The target is the soluble copper chaperone CopA(Z), an isoform of the copper-exporting P-type ATPase from Enterobacterales; the sequence may be one domain of it. Its two nearby cysteines belong to a motif known for binding copper. The binder is an antibody Fv, a VH and a VL. Nothing here has been tested at the bench: structures and outcomes alike are model predictions.

Target sequence: MSQTIDLTLDGLSCGHCVKRVKESLEQRPDVEQADVSITEAHVTGTASAEQLIETIKQAGYDASVSHPKG

Starting design: VH: QVQLKESGPGLVAPSQSLSITCTVSGFSLTDYLIHWVRQPPGKGLEWLGVIHLWGSTTYNSALMSRLSINRDNSKSQVFLKLNSLQTDDTAIYYCARISDTYEIALYYWGQGTLVTVSA VL: DIQMTQSPASLSASVGETVTITCRASENIEDYLAWYQHKQGKSPQLLVYNADDLAEGVPSRFSGSGSGTQFSLKINSLQPEDFGSYYCQHYYDETYTFGGGTKLEIK

In silico complex, binder last:
């Protein structure tokens, strides 16, 4: 079942950083779309948060699941 | 409202260390990166480094052996330390932050603090 | 590291003139480039981001252009308050190099 997972990112500060993360996520067959910024990723697909976080770590950065603010 | 303010020692002797504090308000240091930039008198802007959301740092390679950036999130403070000072480390030092709208470009700047390295 | 070569280093112009400042990157930085205005005694002010997007509150007489390795900042109908220094900066990778600056003086 497709869903959107919201992640907080760490270690990104440049345009190439954002591009690397977006490409790494979108290369996954279980990712439909990734919207990536310096501090956030919003990833639509069937991948689990754990799988997405591992992909981001393998790209050289860090991530955690974002918590809703209210 | 987003604000950053640098405070530093003013005058420092060569070979000593410089410490500058950037005090922020209107946001949390866990949500935004803080960059450091300096300008020597009569010269251009020089990027020094950045502290990331979770506390890791990236430095200008020319200065990385002498430079460290740390923070205390509970005090809303970021610290710049530069060791083994030379007279050409005289500069106005700025801390800066991105905006939510402009992503990576540095939109919010502190007023700057002049540090003079002189015997 | 990516080098940013900015020209001219200084420029004199009259109120009402149009001036252009250029910045060349030693490598392709796509559009990850900002322009700043820096007046003596003040903090740098963001003018343009992503090469051609104007920051909020910046007068429309400022415009940025370019991509890849060649970039320009144009100031139409120069005003007295435009006097100061101008810097490009890339943020393509984590070197964040500024150009050497252009001092704009009003005749």
């Amino acid at each position: 079942m497709s869903q959107t997972i919201d992640l907080t990112l760490d270690g990104l500060s440049c345009g190439h950083c954002v591009k690397r993360v977006k490409e790494s996520l979108e290369q996954r067959p279980d990712v439909e779309q990734a919207d990536v910024s310096i501090t956030e990723a919003h990833v639509t697909g069937t991948a689990s948060a754990e799988q997405l976080i591992e992909t981001i770590k393998q790209a050289g950065y860090d991530a955690s699941v974002s918590h809703p603010k209210g | 409202q987003v604000q950053l303010k640098e405070s530093g020692p003013g005058l420092v002797a060569p070979s000593q260390s410089l410490s500058i504090t950037c005090t922020v308000s209107g946001f949390s240091l866990t949500d935004y990166l803080i960059h450091w930039v300096r300008q020597p008198p009569g010269k251009g802007l020089e990027w020094l480094g950045v502290i990331h959301l979770w506390g890791s740092t990236t430095y200008n390679s020319a200065l990385m052996s002498r430079l460290s950036i740390n923070r205390d999130n509970s005090k809303s403070q970021v610290f710049l330390k530069l060791n083994s000072l030379q007279t050409d480390d005289t500069a106005i030092y700025y801390c800066a932050r991105i905006s939510d709208t402009y992503e990576i470009a540095l939109y919010y700047w502190g007023q700057g603090t002049l540090v003079t390295v002189s015997a | 590291d990516i080098q940013m070569t900015q020209s001219p280093a200084s420029l004199s112009a009259s109120v009402g003139e149009t001036v252009t400042i250029t910045c060349r990157a030693s490598e392709n930085i796509e559009d990850y480039l900002a322009w700043y205005q820096h007046k003596q005694g003040k903090s740098p002010q963001l003018l343009v981001y992503n090469a051609d997007d104007l920051a909020e509150g910046v007068p429309s007489r400022f415009s940025g252009s370019g991509s890849g390795t060649q970039f320009s900042l144009k100031i139409n109908s120069l005003q007295p308050e435009d006097f100061g220094s101008y810097y490009c900066q890339h943020y393509y990778d984590e070197t964040y190099t500024f150009g050497g600056g252009t001092k704009l003086e009003i005749k």

Residues marked H: or L: belong to the binder's heavy or light chain, and unmarked ones to the target. Numbering runs sequentially along each chain.

In the starting model, the heavy chain covers one side of the site. H:Leu33 and H:Ile104 pack on Ser13 and Ile38, H:His52 sits on Gly11, and H:Leu53 and H:Trp54 reach Asp10 through their backbones. The light chain covers the helix start: L:Glu30 forms a salt bridge with Lys19, L:Tyr91 and L:Tyr92 pair by backbone with Gly15 and His16, and L:Glu94 and L:Tyr96 hydrogen-bond to Ser13.

## Design 1: H:Ile104 to Pro, L:Tyr32 to Phe

H:Ile104, in CDR-H3, packs on Ser13, Cys14 and Ile38. L:Tyr32, in CDR-L1, packs on Gly15.

With H:Ile104 to Pro and L:Tyr32 to Phe, the association of this binder with the target seems to improve, by a large margin. Both swaps are carried forward. Pro104 keeps only Ile38, and Phe32 stays on Gly15. Nearby, H:Thr101 now pairs by backbone with Ile38, hydrogen-bonds to Ser37 and packs on Thr39. Those new contacts probably help, but the two swaps can't be credited separately.

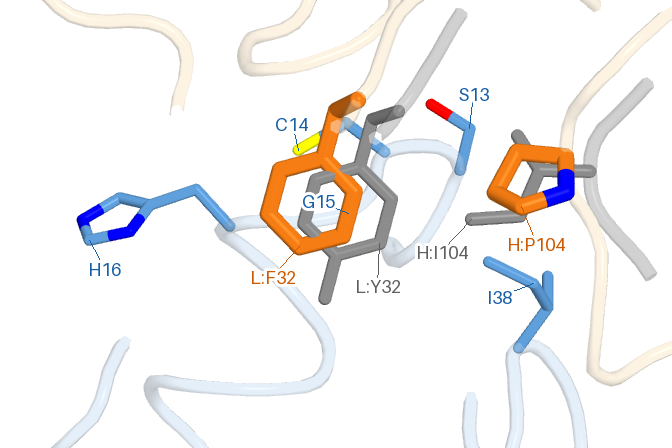
H:Ile104 to Pro and L:Tyr32 to Phe near the target's Ser13, Cys14, Gly15, His16 and Ile38, with old side chains gray, new ones orange and target residues blue. Dashes in these pictures mark polar contacts in a single prediction; the text follows the consensus of the predictions, so the two can differ.

## Design 2: H:His52 to Trp, L:Phe32 to Asn, L:Glu94 to Tyr

H:His52, in CDR-H2, packs on Gly11, and L:Phe32 on Gly15. L:Glu94, in CDR-L3, hydrogen-bonds to Ser13 and packs on Cys14 and Cys17.

It seems that this trio, when placed in the best design so far, is strongly unfavorable to binding. The best design stays as it was. The model finds no arrangement it trusts, so there are no new contacts to read. One possible factor is that polar Asn replaces an aromatic ring on Gly15.

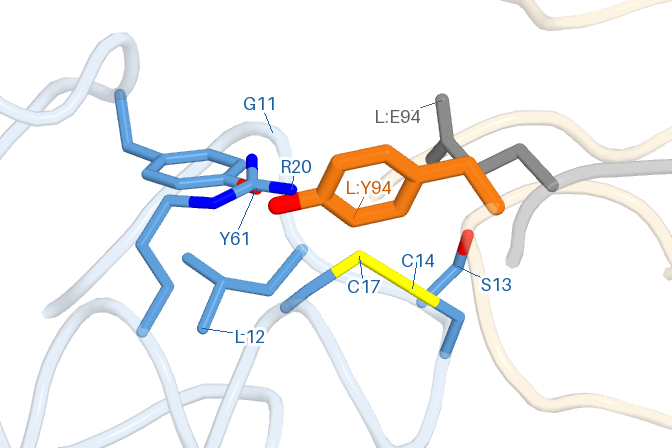
L:Glu94 to Tyr, laid onto the earlier design's pose, near the target's Gly11, Leu12, Ser13, Cys14, Cys17, Arg20 and Tyr61.

## Design 3: H:Val50 to Lys, L:Phe32 to Trp, L:Tyr92 to Phe

H:Val50, in CDR-H2, only grazes Ser13. L:Phe32 packs on Gly15. L:Tyr92, in CDR-L3, packs on His16 and hydrogen-bonds to it, partly through a backbone pairing.

For the binder in complex with the target, the variant with all three swaps is predicted to be a strongly affinity-reducing change, and it is set aside. Again the predicted pose is unreliable. Lys50 may be a poor fit, as it brings a charge to a spot held by a small hydrophobic residue, but the trio can't be untangled.

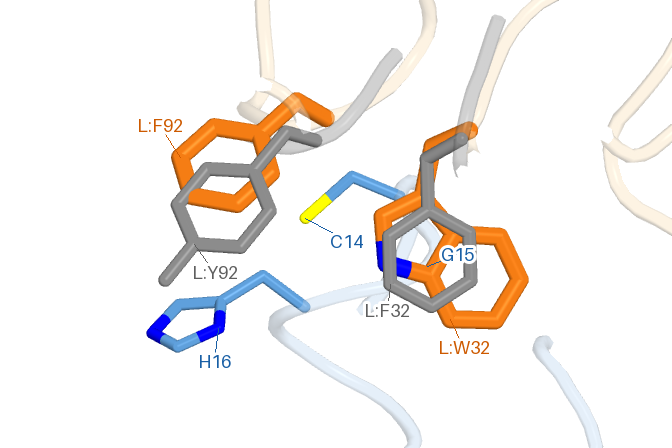
L:Tyr92 to Phe and L:Phe32 to Trp near the target's Cys14, Gly15 and His16.

## Design 4: H:His52 to Tyr, L:Tyr91 to Phe, L:Tyr92 to Leu

H:His52 packs on Gly11. L:Tyr91 pairs by backbone with Gly15, while L:Tyr92 pairs with His16, packs on it and adds a hydrogen bond.

This trio is worth a look, because it is predicted to impair binding to the target badly. The best design so far doesn't change. Tyr52 actually gains ground, packing on Gly11, Leu12 and Ser13 and hydrogen-bonding to Ser13. Phe91 and Leu92 keep their backbone pairings, but Leu92 no longer packs on His16, and H:Thr101 loses all its target contacts. Those losses probably outweigh what Tyr52 adds.

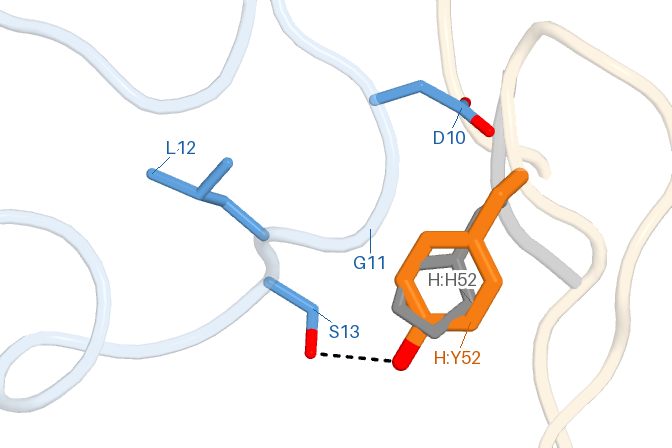
H:His52 to Tyr near the target's Asp10, Gly11, Leu12 and Ser13.

## Design 5: H:His52 to Leu, H:Leu53 to Tyr, H:Trp54 to Tyr

These are three neighbors in CDR-H2. H:His52 packs on Gly11. H:Leu53 has a backbone hydrogen bond to Asp10 and packs on Thr39. H:Trp54 also has a backbone bond to Asp10, and its side chain packs on Asp10, Asp62, Ala63 and Ser64.

With all three swapped, the association of this binder with the target seems to deteriorate sharply, and the swaps are dropped. No dependable pose emerges. Changing the size of three adjacent contact residues may simply disturb too much of the loop at once.

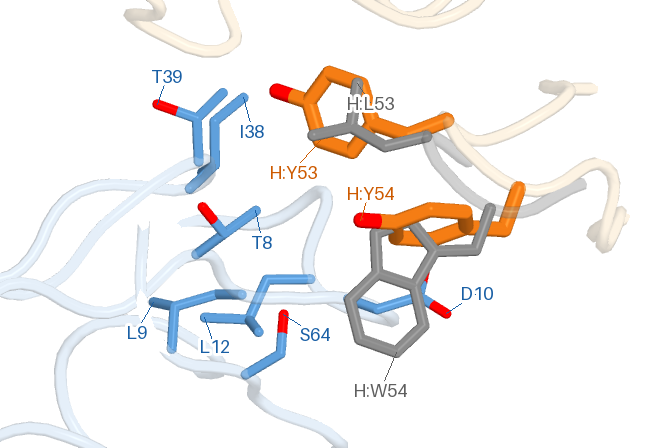
H:Trp54 to Tyr and H:Leu53 to Tyr near the target's Thr8, Leu9, Asp10, Leu12, Ile38, Thr39 and Ser64.

## Design 6: H:Asp100 to Ser, L:Glu30 to Asp, L:Tyr96 to Phe

H:Asp100, in CDR-H3, has no steady target contact. L:Glu30 packs on Lys19 and forms a salt bridge with it. L:Tyr96 packs on Ser13 and hydrogen-bonds to Ser13 and to the backbone of Cys14.

It seems that this trio, when placed in the best design so far, is favorable to binding. All three swaps are kept. Asp30 holds the salt bridge, and Phe96 trades its hydrogen bonds for packing on both Ser13 and Cys14. H:Thr101 loses its bond to Ser37. The added hydrophobic contact may help, though no single swap is isolated.

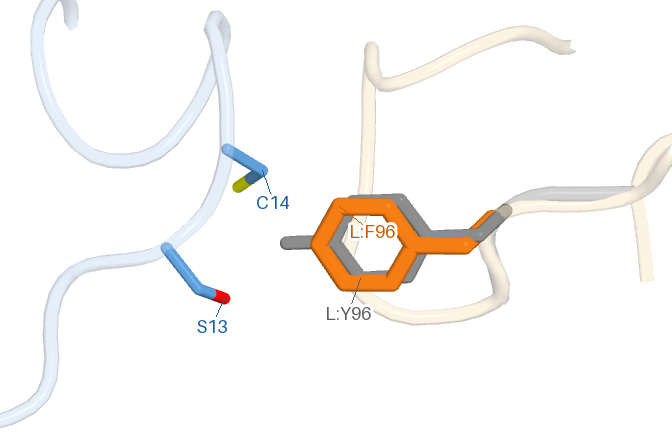
L:Tyr96 to Phe near the target's Ser13 and Cys14.

## Design 7: H:Ile98 to Lys, L:Tyr92 to Arg, L:Phe96 to Leu

H:Ile98, in CDR-H3, lightly brushes Ile38. L:Tyr92 pairs with His16 and packs on it, and L:Phe96 packs on Ser13 and Cys14.

For the binder in complex with the target, the variant with these swaps is predicted to be a strongly affinity-reducing change. It isn't carried forward. The model can't place the complex with confidence. A likely problem is the charge that Lys98 brings close to hydrophobic Ile38.

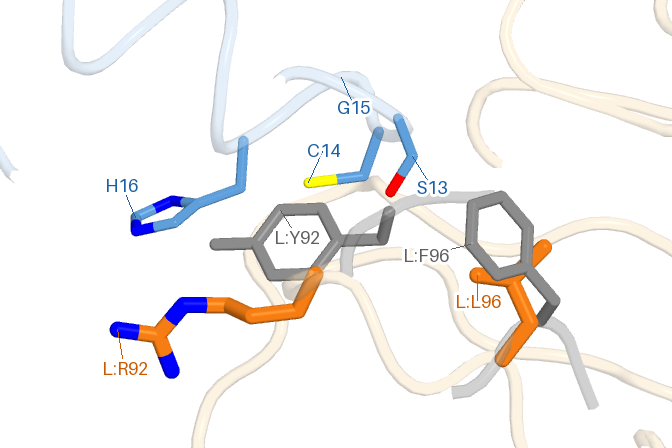
L:Tyr92 to Arg and L:Phe96 to Leu near the target's Ser13, Cys14, Gly15 and His16.

## Design 8: H:Thr101 to Gly, H:Pro104 to Asn

Both residues are in CDR-H3. H:Thr101 pairs by backbone with Ile38 and packs on Thr39, and H:Pro104 packs on Ile38.

This pair is worth a look, because it is predicted to impair binding to the target severely. The best design so far stands. Gly101 touches nothing steadily, and Asn104 moves to Cys14. H:Ile98 picks up Ile38, but H:Tyr102 loses its hydrogen bond to Asp35 and its packing there and on Ser37. Glycine's flexibility may loosen the loop.

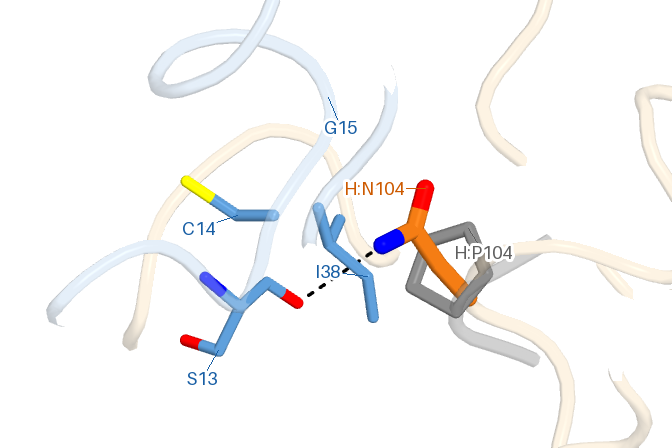
H:Pro104 to Asn near the target's Ser13, Cys14, Gly15 and Ile38.

## Design 9: H:His52 to Tyr, L:Glu94 to Pro, L:Thr95 to Leu

H:His52 packs on Gly11. L:Glu94 hydrogen-bonds to Ser13 and packs on Cys14 and Cys17, while L:Thr95, also in CDR-L3, has no steady contact.

With these three swaps, the association of this binder with the target seems to improve, and all three join the best design. Tyr52 packs on Gly11, Leu12 and Ser13. Pro94 keeps only Cys14, and Leu95 still makes no steady contact. H:Thr101 regains its bond to Ser37, and H:Pro104 adds Cys14. Tyr52's larger surface probably contributes, but the swaps came together.

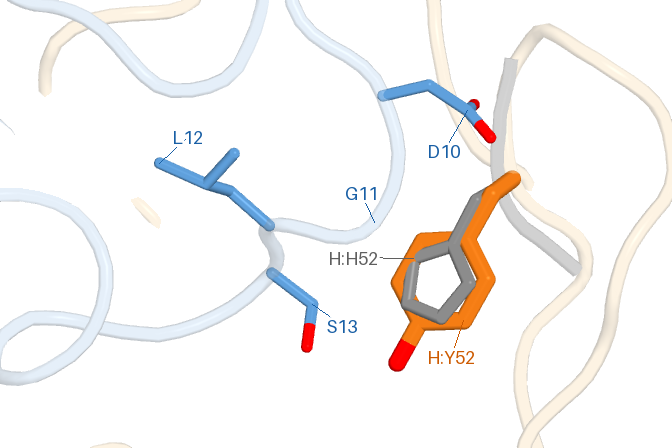
H:His52 to Tyr near the target's Asp10, Gly11, Leu12 and Ser13.

## Design 10: H:Ile34 to Val, H:Trp54 to Phe, H:Ile98 to Thr

H:Ile34, in CDR-H1, has no steady target contact, and H:Ile98 just brushes Ile38. H:Trp54 keeps its backbone bond to Asp10 and packs on Asp10, Asp62, Ala63 and Ser64.

It seems that this trio, when placed in the best design so far, is unfavorable to binding, so it is left out. Phe54 keeps the backbone bond and gains Thr8 but loses Ser64. Thr98 packs on Ile38, and H:Ser56 bonds to Asp10. Against that, H:Leu33 leaves Ile38, and H:Thr101 swaps its Ile38 pairing for backbone bonds to Ser37 and Thr39. Losing that pairing may matter most.

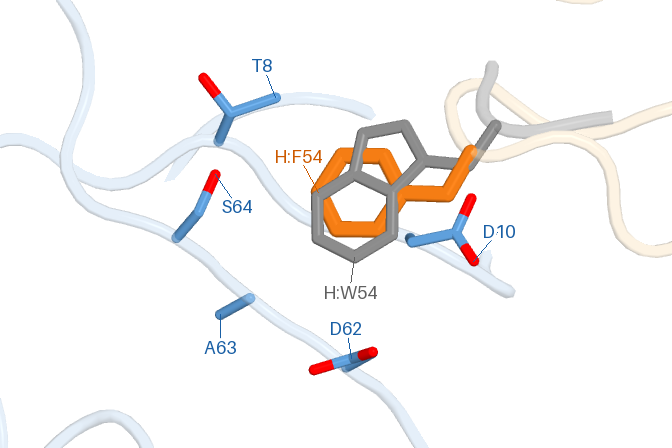
H:Trp54 to Phe near the target's Thr8, Asp10, Asp62, Ala63 and Ser64.

## Design 11: H:Leu33 to Ile, H:Leu53 to Met, L:Tyr92 to Arg

H:Leu33, in CDR-H1, packs on Ser13 and Ile38. H:Leu53 bonds to Asp10 by backbone and packs on Thr39, and L:Tyr92 pairs with His16 and packs on it.

For the binder in complex with the target, this variant is predicted to be a strongly affinity-reducing change, and the best design so far is untouched. No trustworthy pose results. Ile33 and Met53 are mild changes, so Arg92, which puts a charge in place of an aromatic ring, is the likelier trouble, though that is unproven.

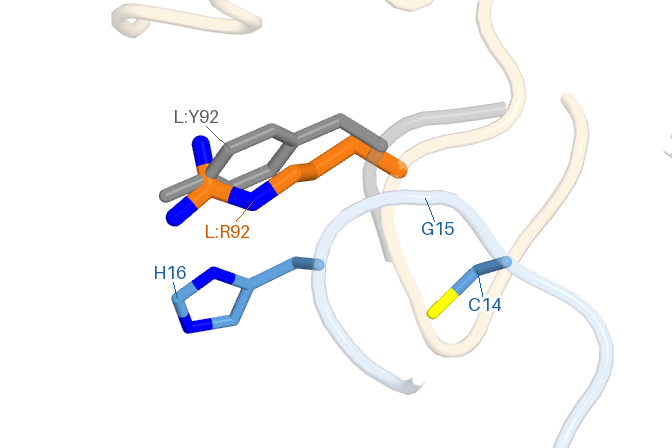
L:Tyr92 to Arg, laid onto the earlier design's pose, near the target's Cys14, Gly15 and His16.

## Design 12: H:Leu33 to Tyr, H:His35 to Leu, H:Thr101 to His

H:Leu33 packs on Ser13 and Ile38, and H:His35, also in CDR-H1, grazes Ser13. H:Thr101 pairs with Ile38, bonds to Ser37 and packs on Thr39.

This trio is worth a look, because it is predicted to impair binding to the target greatly. None of it is kept, and the modelled pose is too uncertain to interpret. Tyr33 and His101 are both much bulkier than what they replace, which may crowd the site.

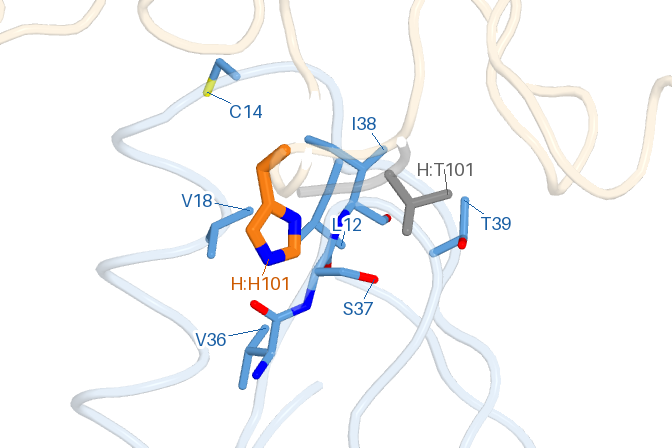
H:Thr101 to His, laid onto the earlier design's pose, near the target's Leu12, Cys14, Val18, Val36, Ser37, Ile38 and Thr39.

## Design 13: H:Tyr102 to Thr, H:Pro104 to Asn

H:Tyr102, in CDR-H3, hydrogen-bonds to Asp35 and packs on Asp35 and Ser37. H:Pro104 packs on Cys14 and Ile38.

With both swaps, the association of this binder with the target seems to deteriorate, and by a lot; neither is adopted. Asn104 holds its packing and adds a bond to the backbone of Ser13, while H:Leu53 and L:Pro94 gain Asp10 and Cys17. But Thr102 touches nothing steadily, and H:Thr101 loses all its contacts. The smaller Thr102 probably can't replace the tyrosine's reach.

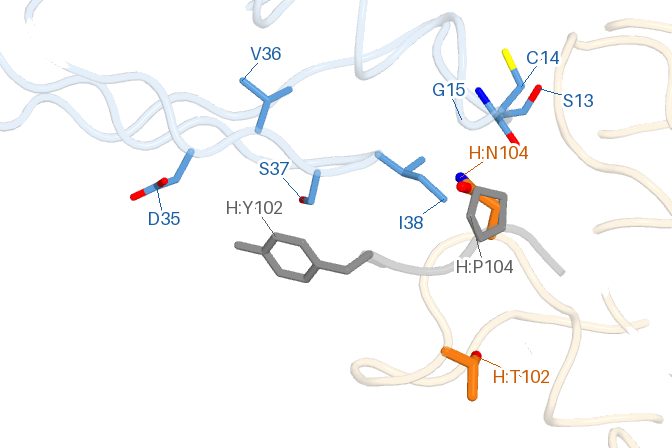
H:Pro104 to Asn and H:Tyr102 to Thr near the target's Ser13, Cys14, Gly15, Asp35, Val36, Ser37 and Ile38.

## Design 14: H:Pro104 to Val, L:Asp30 to Leu, L:Pro94 to Ala

H:Pro104 packs on Cys14 and Ile38, L:Asp30 forms the salt bridge with Lys19, and L:Pro94 packs on Cys14.

It seems that this trio, when placed in the best design so far, is highly unfavorable to binding, and the best design holds its place. The model offers no firm pose. Leu30 can't form a salt bridge with Lys19, which is a plausible part of the loss.

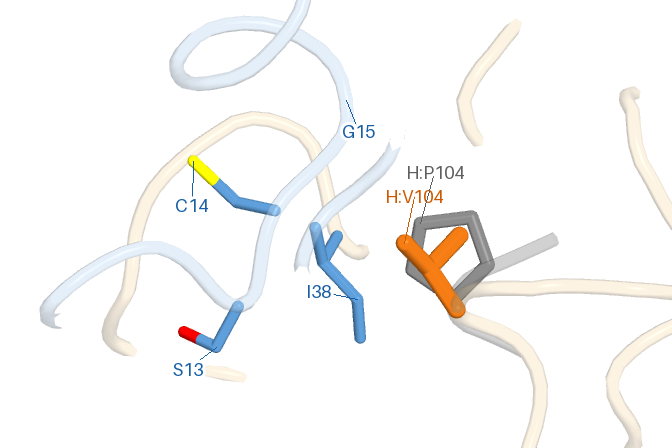
H:Pro104 to Val near the target's Ser13, Cys14, Gly15 and Ile38.

## Design 15: H:Trp54 to Arg, H:Thr101 to Ser, H:Pro104 to Ile

H:Trp54 packs on Asp10, Asp62, Ala63 and Ser64, with its backbone bonded to Asp10. H:Thr101 pairs with Ile38, bonds to Ser37 and packs on Thr39, and H:Pro104 packs on Cys14 and Ile38.

For the binder in complex with the target, the variant with these swaps is predicted to be an affinity-neutral change, and the best design so far is retained. Arg54 keeps the backbone bond and its place on Asp10, forms a salt bridge with Asp62 and bonds to Ser64. Ser101 keeps its contacts and adds a bond to Thr39, and Ile104 packs as Pro104 did. Arg54's new charge pairing may offset the lost aromatic packing.

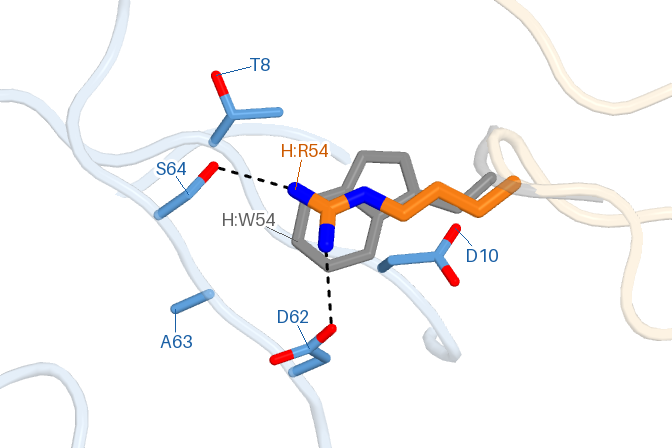
H:Trp54 to Arg near the target's Thr8, Asp10, Asp62, Ala63 and Ser64.

## Design 16: H:Thr101 to Ser, L:Asp53 to Asn

H:Thr101 has the same contacts with Ser37, Ile38 and Thr39. L:Asp53, in CDR-L2, has no steady target contact.

This pair is worth a look, because it isn't predicted to move binding to the target. The best design so far remains in place. Ser101 preserves every contact, Asn53 still makes none, and H:Pro104 loses Cys14. Serine is small and polar like threonine, which probably explains why it is tolerated.

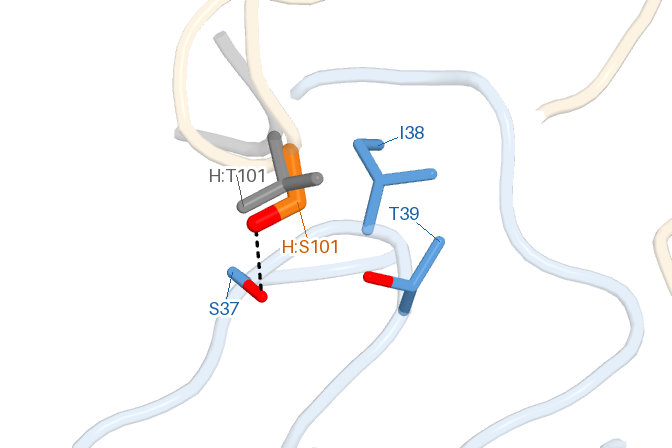
H:Thr101 to Ser near the target's Ser37, Ile38 and Thr39.

## Design 17: H:Tyr102 to Ala, L:Tyr91 to Asn, L:Asp93 to Gly

H:Tyr102 bonds to Asp35 and packs on Asp35 and Ser37. L:Tyr91 pairs by backbone with Gly15, and L:Asp93, in CDR-L3, grazes Cys14.

With these three swaps, the association of this binder with the target seems to deteriorate heavily, and they are not carried forward. The binder shifts in the model, and none of the new residues makes steady contact. H:Leu33 leaves Ile38, and H:Thr101 loses its links to Ser37 and Ile38. Small Ala102 probably leaves Asp35 and Ser37 without a partner.

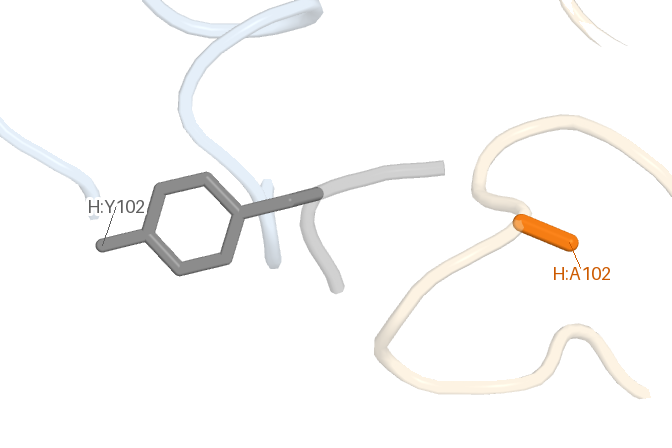
H:Tyr102 to Ala, with the old binder laid onto the new pose and no target residue close enough to be drawn.

## The final sequence

The overall best is the design reached with the H:His52 to Tyr, L:Glu94 to Pro and L:Thr95 to Leu swaps, on top of the earlier gains. It is predicted to bind far better than the start, with a confidently modelled interface.

Final design: VH: QVQLKESGPGLVAPSQSLSITCTVSGFSLTDYLIHWVRQPPGKGLEWLGVIYLWGSTTYNSALMSRLSINRDNSKSQVFLKLNSLQTDDTAIYYCARISSTYEPALYYWGQGTLVTVSA VL: DIQMTQSPASLSASVGETVTITCRASENIDDFLAWYQHKQGKSPQLLVYNADDLAEGVPSRFSGSGSGTQFSLKINSLQPEDFGSYYCQHYYDPLFTFGGGTKLEIK

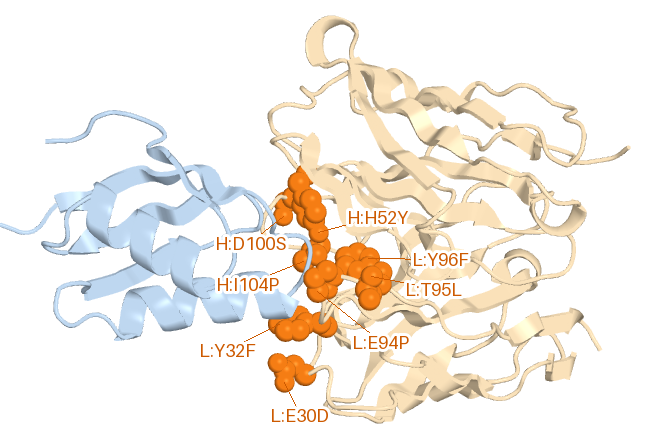
The whole final complex, with the target pale blue, the binder pale orange and the side chains that differ from the start as orange spheres.

## What this target wants from a binder

The predictions favor a CDR-H3 that lies along the strand from Asp35 to Thr39. Position H:101 wants a small, polar residue: Thr and Ser both serve, while designs with Gly or His fail. Its backbone pairing with Ile38 appears in every design that improves or holds, and is missing from several that weaken. H:Tyr102 looks worth keeping for Asp35 and Ser37, since both designs that shrink it fare far worse. At H:104, Pro and Ile are acceptable, while Asn and Val appear only in losing combinations.

In CDR-H2, Tyr at H:52 suits Gly11, Leu12 and Ser13, though it can't rescue poor partners. H:54 takes Trp, or Arg in company that keeps the Ile38 pairing, with acidic Asp62 nearby; Phe and Tyr came only with losses. H:Leu33 and H:Leu53 are best left alone, on thinner evidence.

On the light chain, the predictions favor an acid at L:30 for Lys19, Phe at L:32 beside Gly15, Tyr at L:91 and L:92 along Gly15 and His16, and Phe at L:96 against Ser13 and Cys14. Pro at L:94 works in the best design.

What to avoid is a positive charge at L:92 or near Ile38, and any change that pulls CDR-H3 off its strand. Most swaps were tried in groups, so these are leanings, not rules.